Reading an antibody interface one mutation at a time: a putative quinol monooxygenase

The target is a putative quinol monooxygenase from Maridesulfovibrio sp., and the binder is an antibody Fv, a heavy and a light variable domain. The structures and binding effects described here are computed, not measured.

Target sequence: MTARIKAKSGCVDELRARLEKSVGGCAGQEGLLIYYLHQDKDDPALFMVYGHFSSEASYRMHMDSELLRKTYDDIVGLVESLPEVKFWTMLEKTGV

Starting design: VH: EVQLQQSGAELVKPGASVKLSCTASGFTNTSLFIHWVKQRPEQGLEWIGRILTGSGNTKYDPKFQGKATITADTSSNSAYLQLSSLTSEDTAVYYCSRFRLGIGLDYWGQGTLVTVSA VL: DIQMTQSPSSLSASLGGKVTITCKASQDIISALAWYQHKPGKGPRLLIHYASSLQPGIPSRFSGSGSGRDYSFSISNLEPEDIATYYCLQIAQDLTFGGGTKLEIK

Modelled complex:
């Protein structure tokens, strides 16, 4: 799963802080294997979350969690547009 | 109390335009995703488009490009749907609804009937 | 463009009975599907989000299931207030409603 989130003008620092807190708060969540926050190298207003879940059920539990619901409610005033979510099939990996 | 209050019914002539309103109250956020949905008589629900009221960012279903224009006024907590070049196909009930990230369309207005008649 | 095919278009059942409605998406939507109840003169009511999660205040006799492209919605122990039209909505890529299912109770 990838999610792309663009900050509204003047909201970059606050959006980053909210996203950092949200990602940190997911530590130890069952079925959440990788959950990394990125900032685009060219556009500091653009963020990307890379998520790797053990199953579709773990993803659904994450989407229904109180932590994620609070994050989404808190950031709606800080974003320029609807966050874009895409799903991927992992074909291969090396490392972790 | 969370509410989406829509403007009253409209009776309009073909070729005219109409502007419908949707006023939000009781929401904690000042920026909302407001979506518009059409229901023609004996027909199902159709998504028209949306606006993020804080940024003015919009997106439309291709079928409503050129027909519908969605705007917002943050000072009045309102979103608007303008329909242009009205025909009998535009006779419908129009709903506004709040899209909650991670959930869907959870709060709905009461609907506004638009009747296009010669 | 994600298309939603909802079946059946209409349905008649007895009080206390059970009904099942289906929606099929034209592509995988990863449980990004909601179910709505719509009664004349009112705005639609969200019953279920993410395929199976009941909204607060919705009775447990309403249920949803499915994954991928294939989703189901059921009402058990049918009551008179369940007379309505029911819709699925995919929220994975923009929004697309199913064609709706009119429920009548005989």
């Amino acid at each position: 799963m990838t999610a792309r989130i663009k900050a509204k003008s003047g909201c970059v620092d606050e959006l980053r802080a909210r996203l950092e807190k949200s990602v940190g708060g997911c530590a130890g969540q069952e079925g959440l294997l990788i959950y990394y926050l990125h900032q685009d190298k060219d556009d500091p207003a653009l963020f990307m979350v890379y998520g790797h879940f053990s199953s579709e059920a773990s993803y659904r539990m994450h989407m229904d969690s109180e932590l994620l619901r609070k994050t989404y409610d808190d950031i709606v005033g800080l974003v320029e547009s609807l966050p874009e979510v895409k799903f991927w099939t992992m074909l291969e990996k090396t490392g972790v | 109390e969370v509410q989406l209050q829509q403007s009253g019914a409209e009776l309009v002539k073909p070729g005219a335009s109409v502007k419908l309103s949707c006023t939000a109250s009781g929401f904690t956020n000042t920026s909302l995703f407001i979506h518009w949905v059409k229901q023609r008589p004996e027909q199902g629900l159709e998504w028209i488009g949306r606006i993020l009221t804080g940024s003015g960012n919009t997106k439309y279903d291709p079928k409503f490009q050129g027909k519908a224009t969605i705007t917002a006024d943050t000072s009045s907590n309102s979103a608007y749907l303008q329909l242009s070049s009205l025909t009998s196909e535009d006779t419908a009930v129009y709903y506004c609804s709040r899209f909650r990230l991670g959930i869907g369309l959870d709060y709905w207005g009461q609907g506004t009937l638009v009747t296009v008649s010669a | 463009d994600i298309q939603m095919t909802q079946s059946p278009s209409s349905l008649s059942a007895s009080l206390g009975g059970k009904v099942t409605i289906t929606c099929k998406a034209s592509q995988d939507i990863i449980s990004a599907l909601a179910w709505y109840q719509h009664k004349p003169g009112k705005g639609p009511r969200l019953l279920i989000h993410y395929a199976s999660s009941l909204q607060p205040g919705i009775p447990s006799r309403f249920s949803g299931s499915g994954s991928g492209r294939d989703y189901s919605f059921s009402i058990s122990n049918l009551e008179p207030e369940d007379i309505a039209t029911y819709y699925c909505l995919q929220i994975a890529q923009d929004l697309t409603f199913g064609g709706g299912t009119k429920l009548e109770i005989k």

Binder residues carry the prefix H: (heavy) or L: (light); target residues have none. Numbering runs sequentially along each chain shown.

The site combines helical residues, from E56 to D64 and from R69 to G77, with the loop V79 to P83 and a few neighbors such as K8, E84 and F87. It mixes charge (E56, R60, D64, R69, D73) with greasy surface (M63, V76, L82). In the starting model the heavy chain covers Y72, D73, V76 and the loop, while the light chain covers E56, Y59, R60, M63 and D64. Each step below changes the current lead, which at first is the starting design.

Step 1. L:S53, in CDR-L2, hydrogen-bonds to D64. The mutation L:S53T keeps the hydroxyl and adds a methyl group. Is L:S53T likely to strengthen binding?
Prediction: No, probably neutral, so the current lead stays. L:T53 still hydrogen-bonds to D64, and H:I103 newly rests against R69. Serine and threonine share the hydroxyl, which probably explains the small effect.

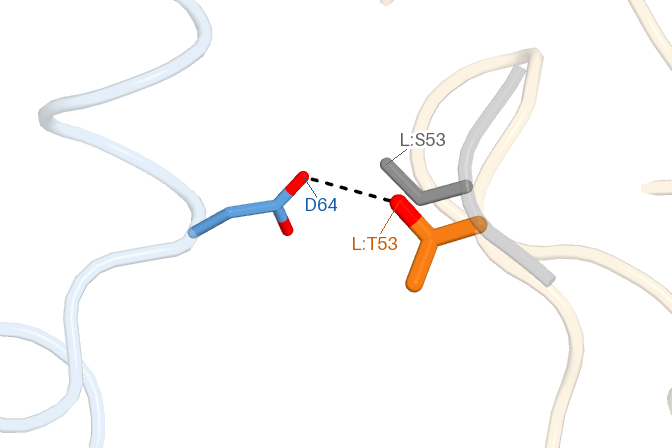
L:S53T beside target residue D64, with the old side chain in gray, the new one in orange and the target in blue. Dashes in these pictures mark polar contacts in a single prediction; only those that persist from model to model count as bonds in the text.

Step 2. H:N29, in CDR-H1, hydrogen-bonds through its side chain to the backbone of D73 and leans on V76. The mutation H:N29Y puts a large aromatic ring there. How does this variant fare against the target compared with the current lead?
Prediction: It fares much worse, and the lead is unchanged. The model finds no reliable placement for H:Y29. The ring is probably too bulky to replace a small polar side chain here.

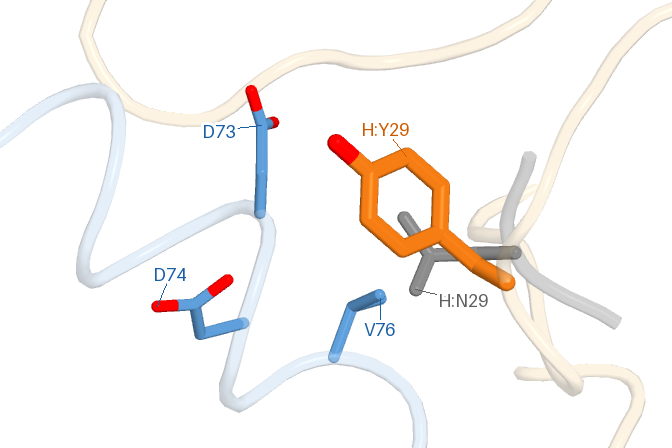
H:N29Y near target residues D73, D74 and V76.

Step 3. H:R100, in CDR-H3, forms a salt bridge with D73 and lies along R69, whose like charge is close by. The mutation H:R100L swaps the charged side chain for a greasy one. Does H:R100L compromise binding?
Prediction: Yes, binding is badly compromised, and the lead stays put. H:L100 has no dependable position in the model. Leucine carries no charge, so it cannot pair with D73, a likely reason for the loss.

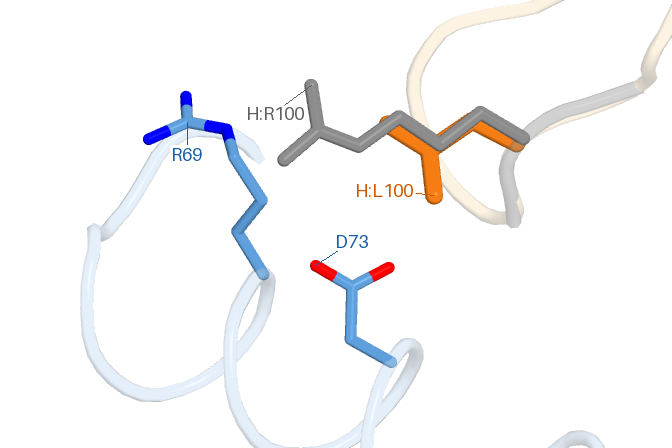
H:R100L near target residues R69 and D73.

Step 4. Two mutations come together, H:F99V/L:S31T. H:F99, in CDR-H3, covers L82. L:S31, in CDR-L1, hydrogen-bonds to E56 and R60, and its backbone makes a further hydrogen bond to E56. Is the pair likely to strengthen binding?
Prediction: No, it probably weakens it a great deal, and neither mutation is kept. Neither new side chain is placed with confidence. Valine is smaller than phenylalanine and may cover L82 less well, but the pair cannot show which change does the harm.

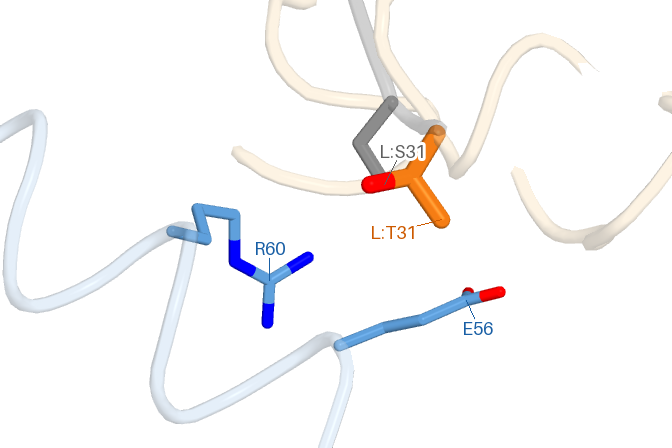
L:S31T near target residues E56 and R60.

Step 5. H:F33Y/H:G102S is another pair. H:F33, in CDR-H1, sits against V76, S81 and L82; H:G102, in CDR-H3, only grazes M63 and Y72. How does the double variant fare compared with the current lead?
Prediction: It fares far worse, and the lead does not change. H:Y33 keeps only L82, while H:R50 loses L82 and H:N57 loses S81. There are gains too: H:S102 hydrogen-bonds to the backbone of M63, H:S55 meets K8, and H:L101 reaches M63 and L68. The lost contacts around the loop may outweigh them, but the two mutations are not separated.

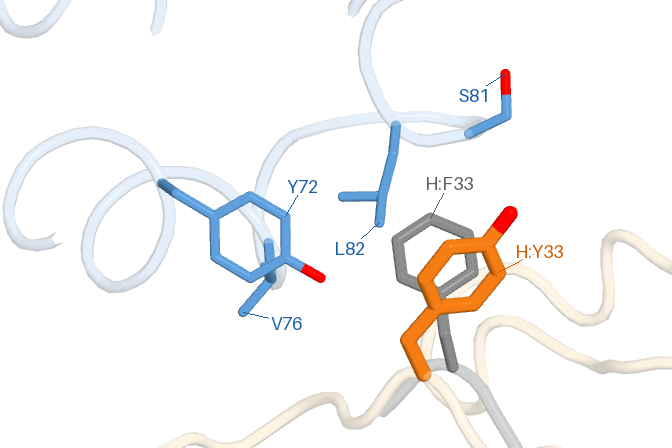
H:F33Y near target residues Y72, V76, S81 and L82.

Step 6. H:F99 lies over L82. The mutation H:F99L, made alone, trades the aromatic ring for a smaller greasy side chain. Does H:F99L compromise binding?
Prediction: No, binding is intact, at about the same level, and the lead is retained. H:L99 makes only marginal contact with L82. The side chain is still hydrophobic, which may be enough at this spot.

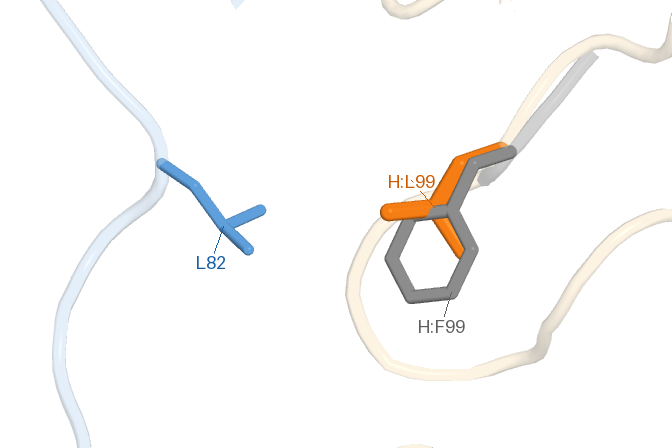
H:F99L near target residue L82.

Step 7. The same residue, H:F99, is tested with H:F99Y, which keeps the ring and adds a hydroxyl. Is H:F99Y likely to strengthen binding?
Prediction: No, probably neutral, and the lead carries on as before. H:Y99 still covers L82. The shared aromatic ring likely accounts for the similar result.

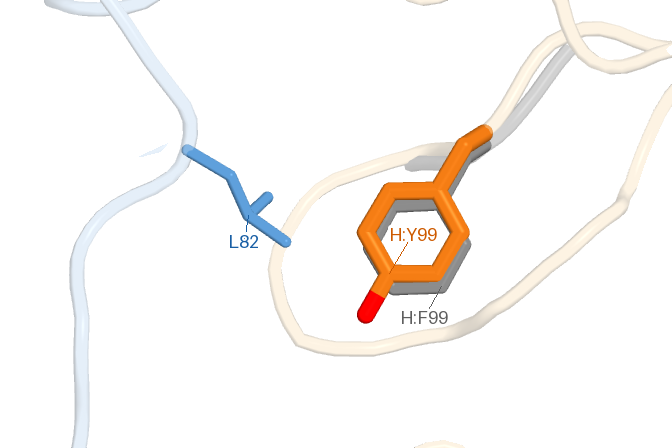
H:F99Y near target residue L82.

Step 8. Back at H:R100, with its salt bridge to D73 and its contact with R69, the mutation H:R100V brings in a short, branched, uncharged side chain. How does this variant fare compared with the current lead?
Prediction: It fares worse, and the lead stands. H:V100 has no lasting contact with the target. H:N29 loses its hydrogen bond to the D73 backbone and H:R50 loses L82, though H:I103 now touches R69. The missing positive charge is again a plausible cause.

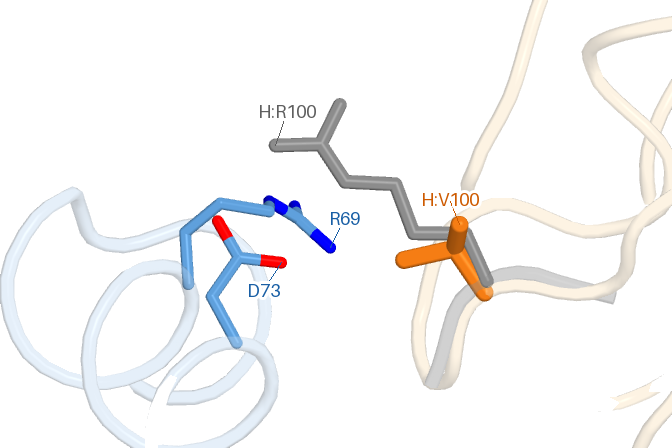
H:R100V near target residues R69 and D73.

Step 9. H:L101, in CDR-H3, presses against Y72. The mutation H:L101G removes the side chain altogether. Does H:L101G compromise binding?
Prediction: Yes, severely, so the lead is not replaced. Only a trace of contact with Y72 is left, and H:R50 no longer reaches L82. Glycine has no side chain to bury, which probably costs hydrophobic contact.

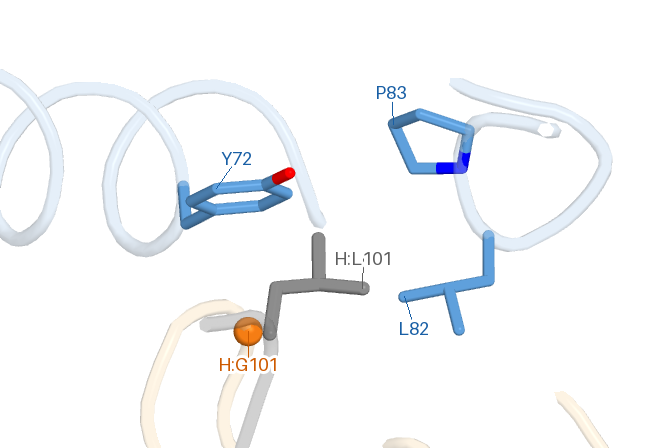
H:L101G near target residues Y72, L82 and P83.

Step 10. H:R100 is mutated once more, to isoleucine, with the same D73 salt bridge and R69 contact at stake. Is H:R100I likely to strengthen binding?
Prediction: No, it probably weakens it by a wide margin, and the arginine stays. H:I100 holds no steady contact, and H:R50 loses L82. Isoleucine is larger than valine but equally uncharged, which suggests that added greasy bulk does not make up for the lost charge.

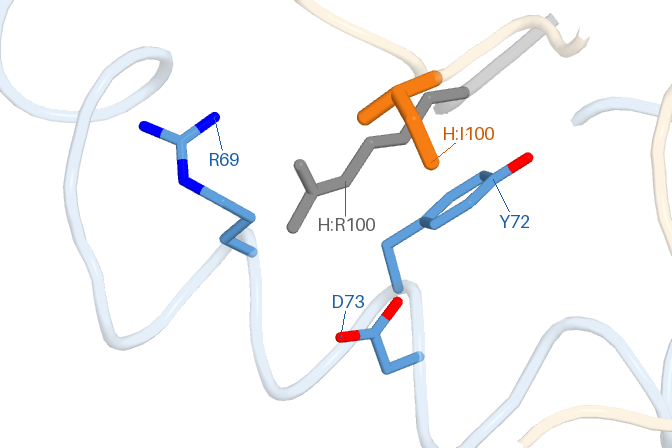
H:R100I near target residues R69, Y72 and D73.

Step 11. L:Y50, in CDR-L2, rests on M63. The mutation L:Y50W replaces one aromatic side chain with a larger one. How does this variant fare compared with the current lead?
Prediction: It fares better, and L:Y50W is carried forward in a new current lead. L:W50 touches Y59, R60, M63 and D64, and H:L101 also gains V76. The broader aromatic surface likely helps by covering more of the helix.

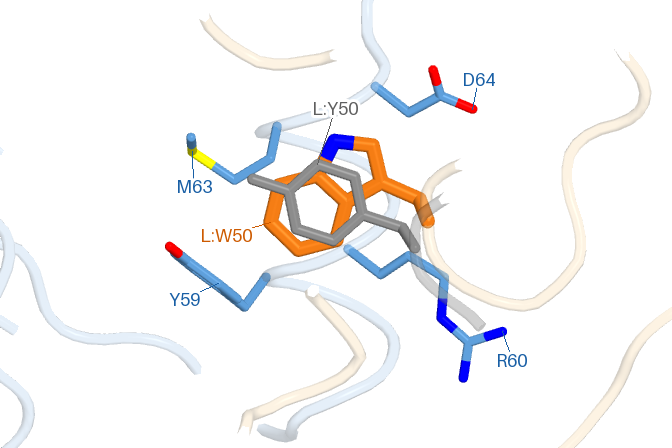
L:Y50W near target residues Y59, R60, M63 and D64.

Step 12. In the current lead, H:L101 contacts Y72 and V76. The mutation H:L101M substitutes a longer, unbranched hydrophobic side chain. Does H:L101M compromise binding?
Prediction: It doesn't; it strengthens it. H:L101M joins L:Y50W in the current lead. H:M101 keeps Y72 and V76 and adds L82 and P83. Methionine's length and flexibility plausibly let it meet more of this greasy patch.

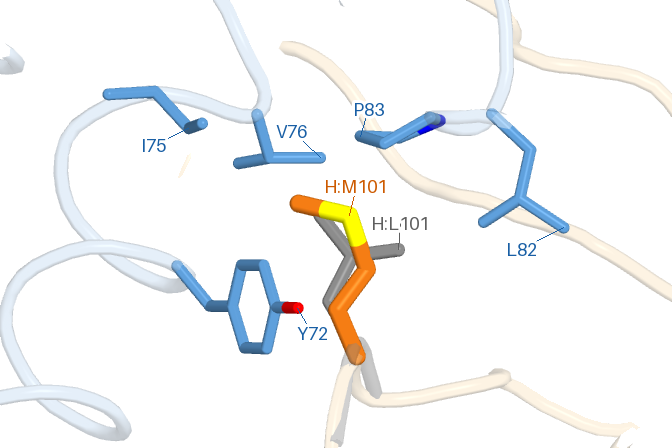
H:L101M near target residues Y72, I75, V76, L82 and P83.

Step 13. The pair H:S31N/H:I103E changes two loops. H:S31, in CDR-H1, only skims V76 and G77; H:I103, in CDR-H3, sits against R69. Is the pair likely to strengthen binding?
Prediction: No, it probably weakens it, and both mutations are dropped. H:N31 gains firmer contact with G77, but H:E103 has only slight contact with R69, and H:R50 loses L82. Glutamate's charge could in principle suit R69, yet no salt bridge appears; the two effects cannot be told apart.

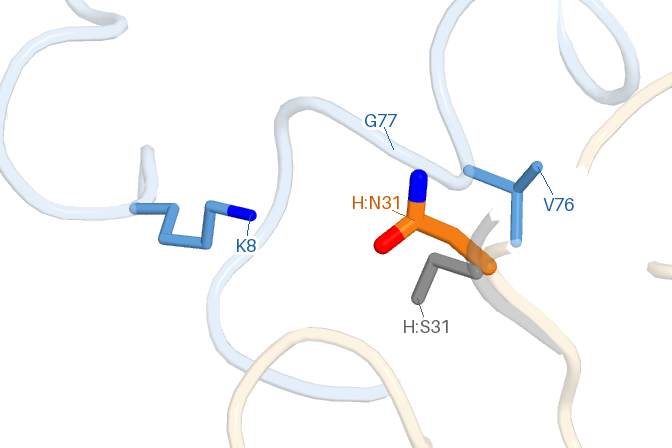
H:S31N near target residues K8, V76 and G77.

Step 14. L:S52, in CDR-L2, has little more than a glancing contact with R60. The mutation L:S52Q offers a longer polar side chain. How does this variant fare compared with the current lead?
Prediction: It fares about equally, and the lead is kept. L:Q52 now lies against R60, but neighboring L:S53 loses its hydrogen bond to that same residue. The gain and the loss may roughly cancel.

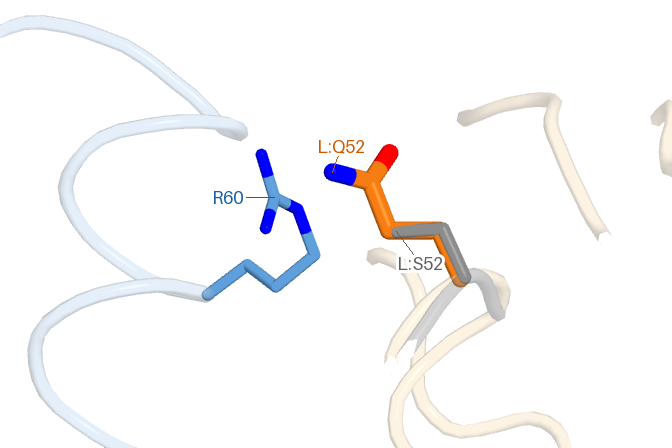
L:S52Q near target residue R60.

Step 15. H:R100W/H:I103E alters two CDR-H3 residues. H:R100 bridges to D73 and lies along R69; H:I103 also sits against R69. Does the pair compromise binding?
Prediction: Yes, heavily, and the lead is untouched. H:W100 touches D73 without a salt bridge, while H:E103 does form one with R69. H:R50 loses L82, H:M101 loses V76, and L:S53 loses its hydrogen bond to R60. The new salt bridge evidently does not offset the combined losses, though the share of each mutation is unknown.

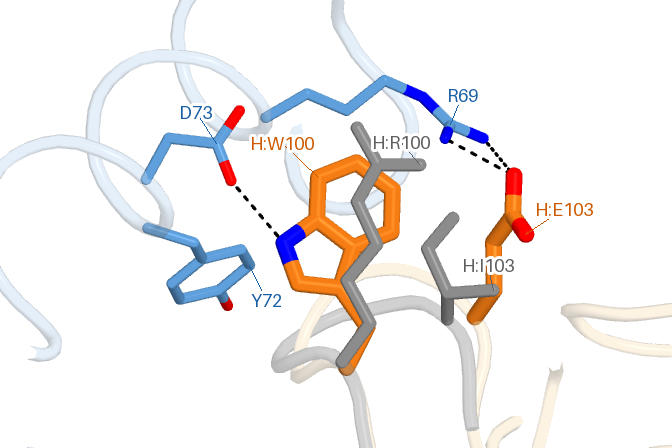
H:R100W/H:I103E near target residues R69, Y72 and D73.

Step 16. H:S55T/L:A92G touches both chains. H:S55, in CDR-H2, contacts E80 and hydrogen-bonds through its side chain to the E80 backbone; L:A92, in CDR-L3, has no steady target contact. Is the pair likely to strengthen binding?
Prediction: Yes, likely, and both mutations enter the current lead. H:T55 keeps its contacts with E80 and adds K8. L:G92 comes just within reach of L82, while L:Q93 gains L82 and a hydrogen bond to the P83 backbone. Threonine's extra methyl may help at K8, but the credit cannot be divided.

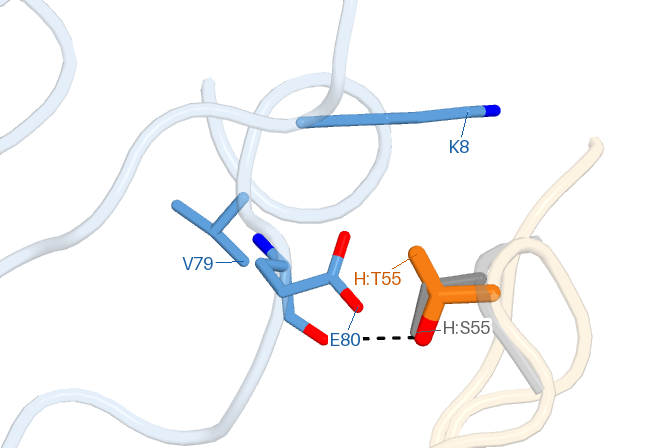
H:S55T near target residues K8, V79 and E80.

Step 17. H:F33Y/H:M101A acts on the heavy chain's greasy contacts. H:F33 now meets V76 and L82; H:M101 spans Y72, V76, L82 and P83. How does the double variant fare compared with the current lead?
Prediction: It fares worse, and the lead holds. H:Y33 keeps both contacts, but H:A101 retains only Y72. New contacts from H:F99 to L82 and L:Q93 to E84 do not make up the difference. Alanine's small size is a likely contributor, though H:F33Y may also matter.

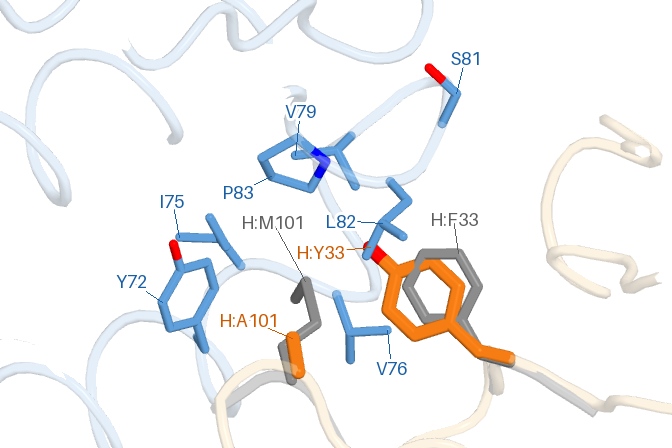
H:F33Y/H:M101A near target residues Y72, I75, V76, V79, S81, L82 and P83.

Step 18. H:F33Y returns in the pair H:F33Y/H:T55I. H:F33 meets V76 and L82; H:T55 touches K8 and E80 and hydrogen-bonds to the E80 backbone. Does the pair compromise binding?
Prediction: Yes, by a large margin, and neither mutation is adopted. H:Y33 adds S81 and a hydrogen bond to the L82 backbone, H:F99 touches L82, and L:S31 hydrogen-bonds to R60. Yet H:I55 keeps only its K8 and E80 contacts, H:R50 loses L82, and H:L52 loses V79 and S81. Isoleucine cannot make the hydrogen bond that threonine made, which may be part of the cost.

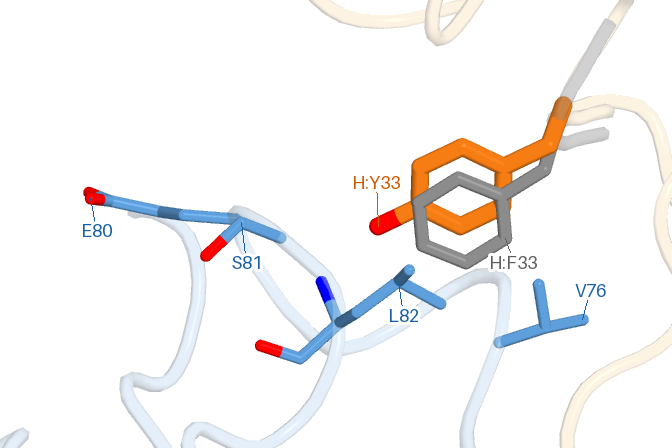
H:F33Y near target residues V76, E80, S81 and L82.

The overall best is therefore the lead from step 16, which carries L:Y50W, H:L101M, H:S55T and L:A92G. It is predicted to bind far better than the starting design.

Final design: VH: EVQLQQSGAELVKPGASVKLSCTASGFTNTSLFIHWVKQRPEQGLEWIGRILTGTGNTKYDPKFQGKATITADTSSNSAYLQLSSLTSEDTAVYYCSRFRMGIGLDYWGQGTLVTVSA VL: DIQMTQSPSSLSASLGGKVTITCKASQDIISALAWYQHKPGKGPRLLIHWASSLQPGIPSRFSGSGSGRDYSFSISNLEPEDIATYYCLQIGQDLTFGGGTKLEIK

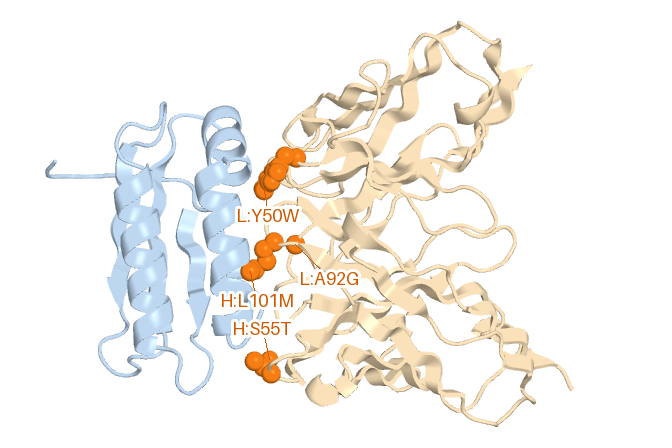
The whole final complex, with the target in pale blue, the binder in pale orange and the side chains that differ from the start as orange spheres.

What does this target want from a binder? The predictions favor a positive charge at H:100, facing D73: leucine, valine and isoleucine all lose ground there, and tryptophan does too, though alongside a second mutation. At H:101 they favor a long, flexible hydrophobic side chain against Y72, V76, L82 and P83. Methionine is preferred to leucine, glycine is costly, and alanine looks poor in a pair.

On the light chain, a broad aromatic at L:50 suits the helical surface from Y59 to D64. Beside it, L:53 needs a small hydroxyl side chain, with serine and threonine about equal, and L:52 tolerates glutamine without benefit.

In CDR-H1, the small polar asparagine at H:29 is worth keeping, and tyrosine there is best avoided. Phenylalanine at H:33 looks the safer choice, since tyrosine appears only in pairs that lose. At H:55, a hydroxyl side chain that reaches the E80 backbone is favored over isoleucine, though both threonine and isoleucine were tested only in pairs.

H:99 is more forgiving: leucine and tyrosine match phenylalanine, while valine remains uncertain because it came with L:S31T. Glutamate at H:103 is not encouraged, as both pairs containing it fall behind, even when it forms a salt bridge with R69. Overall, the predictions favor keeping the polar anchors at D73, D64 and E80 while widening the hydrophobic and aromatic cover around them.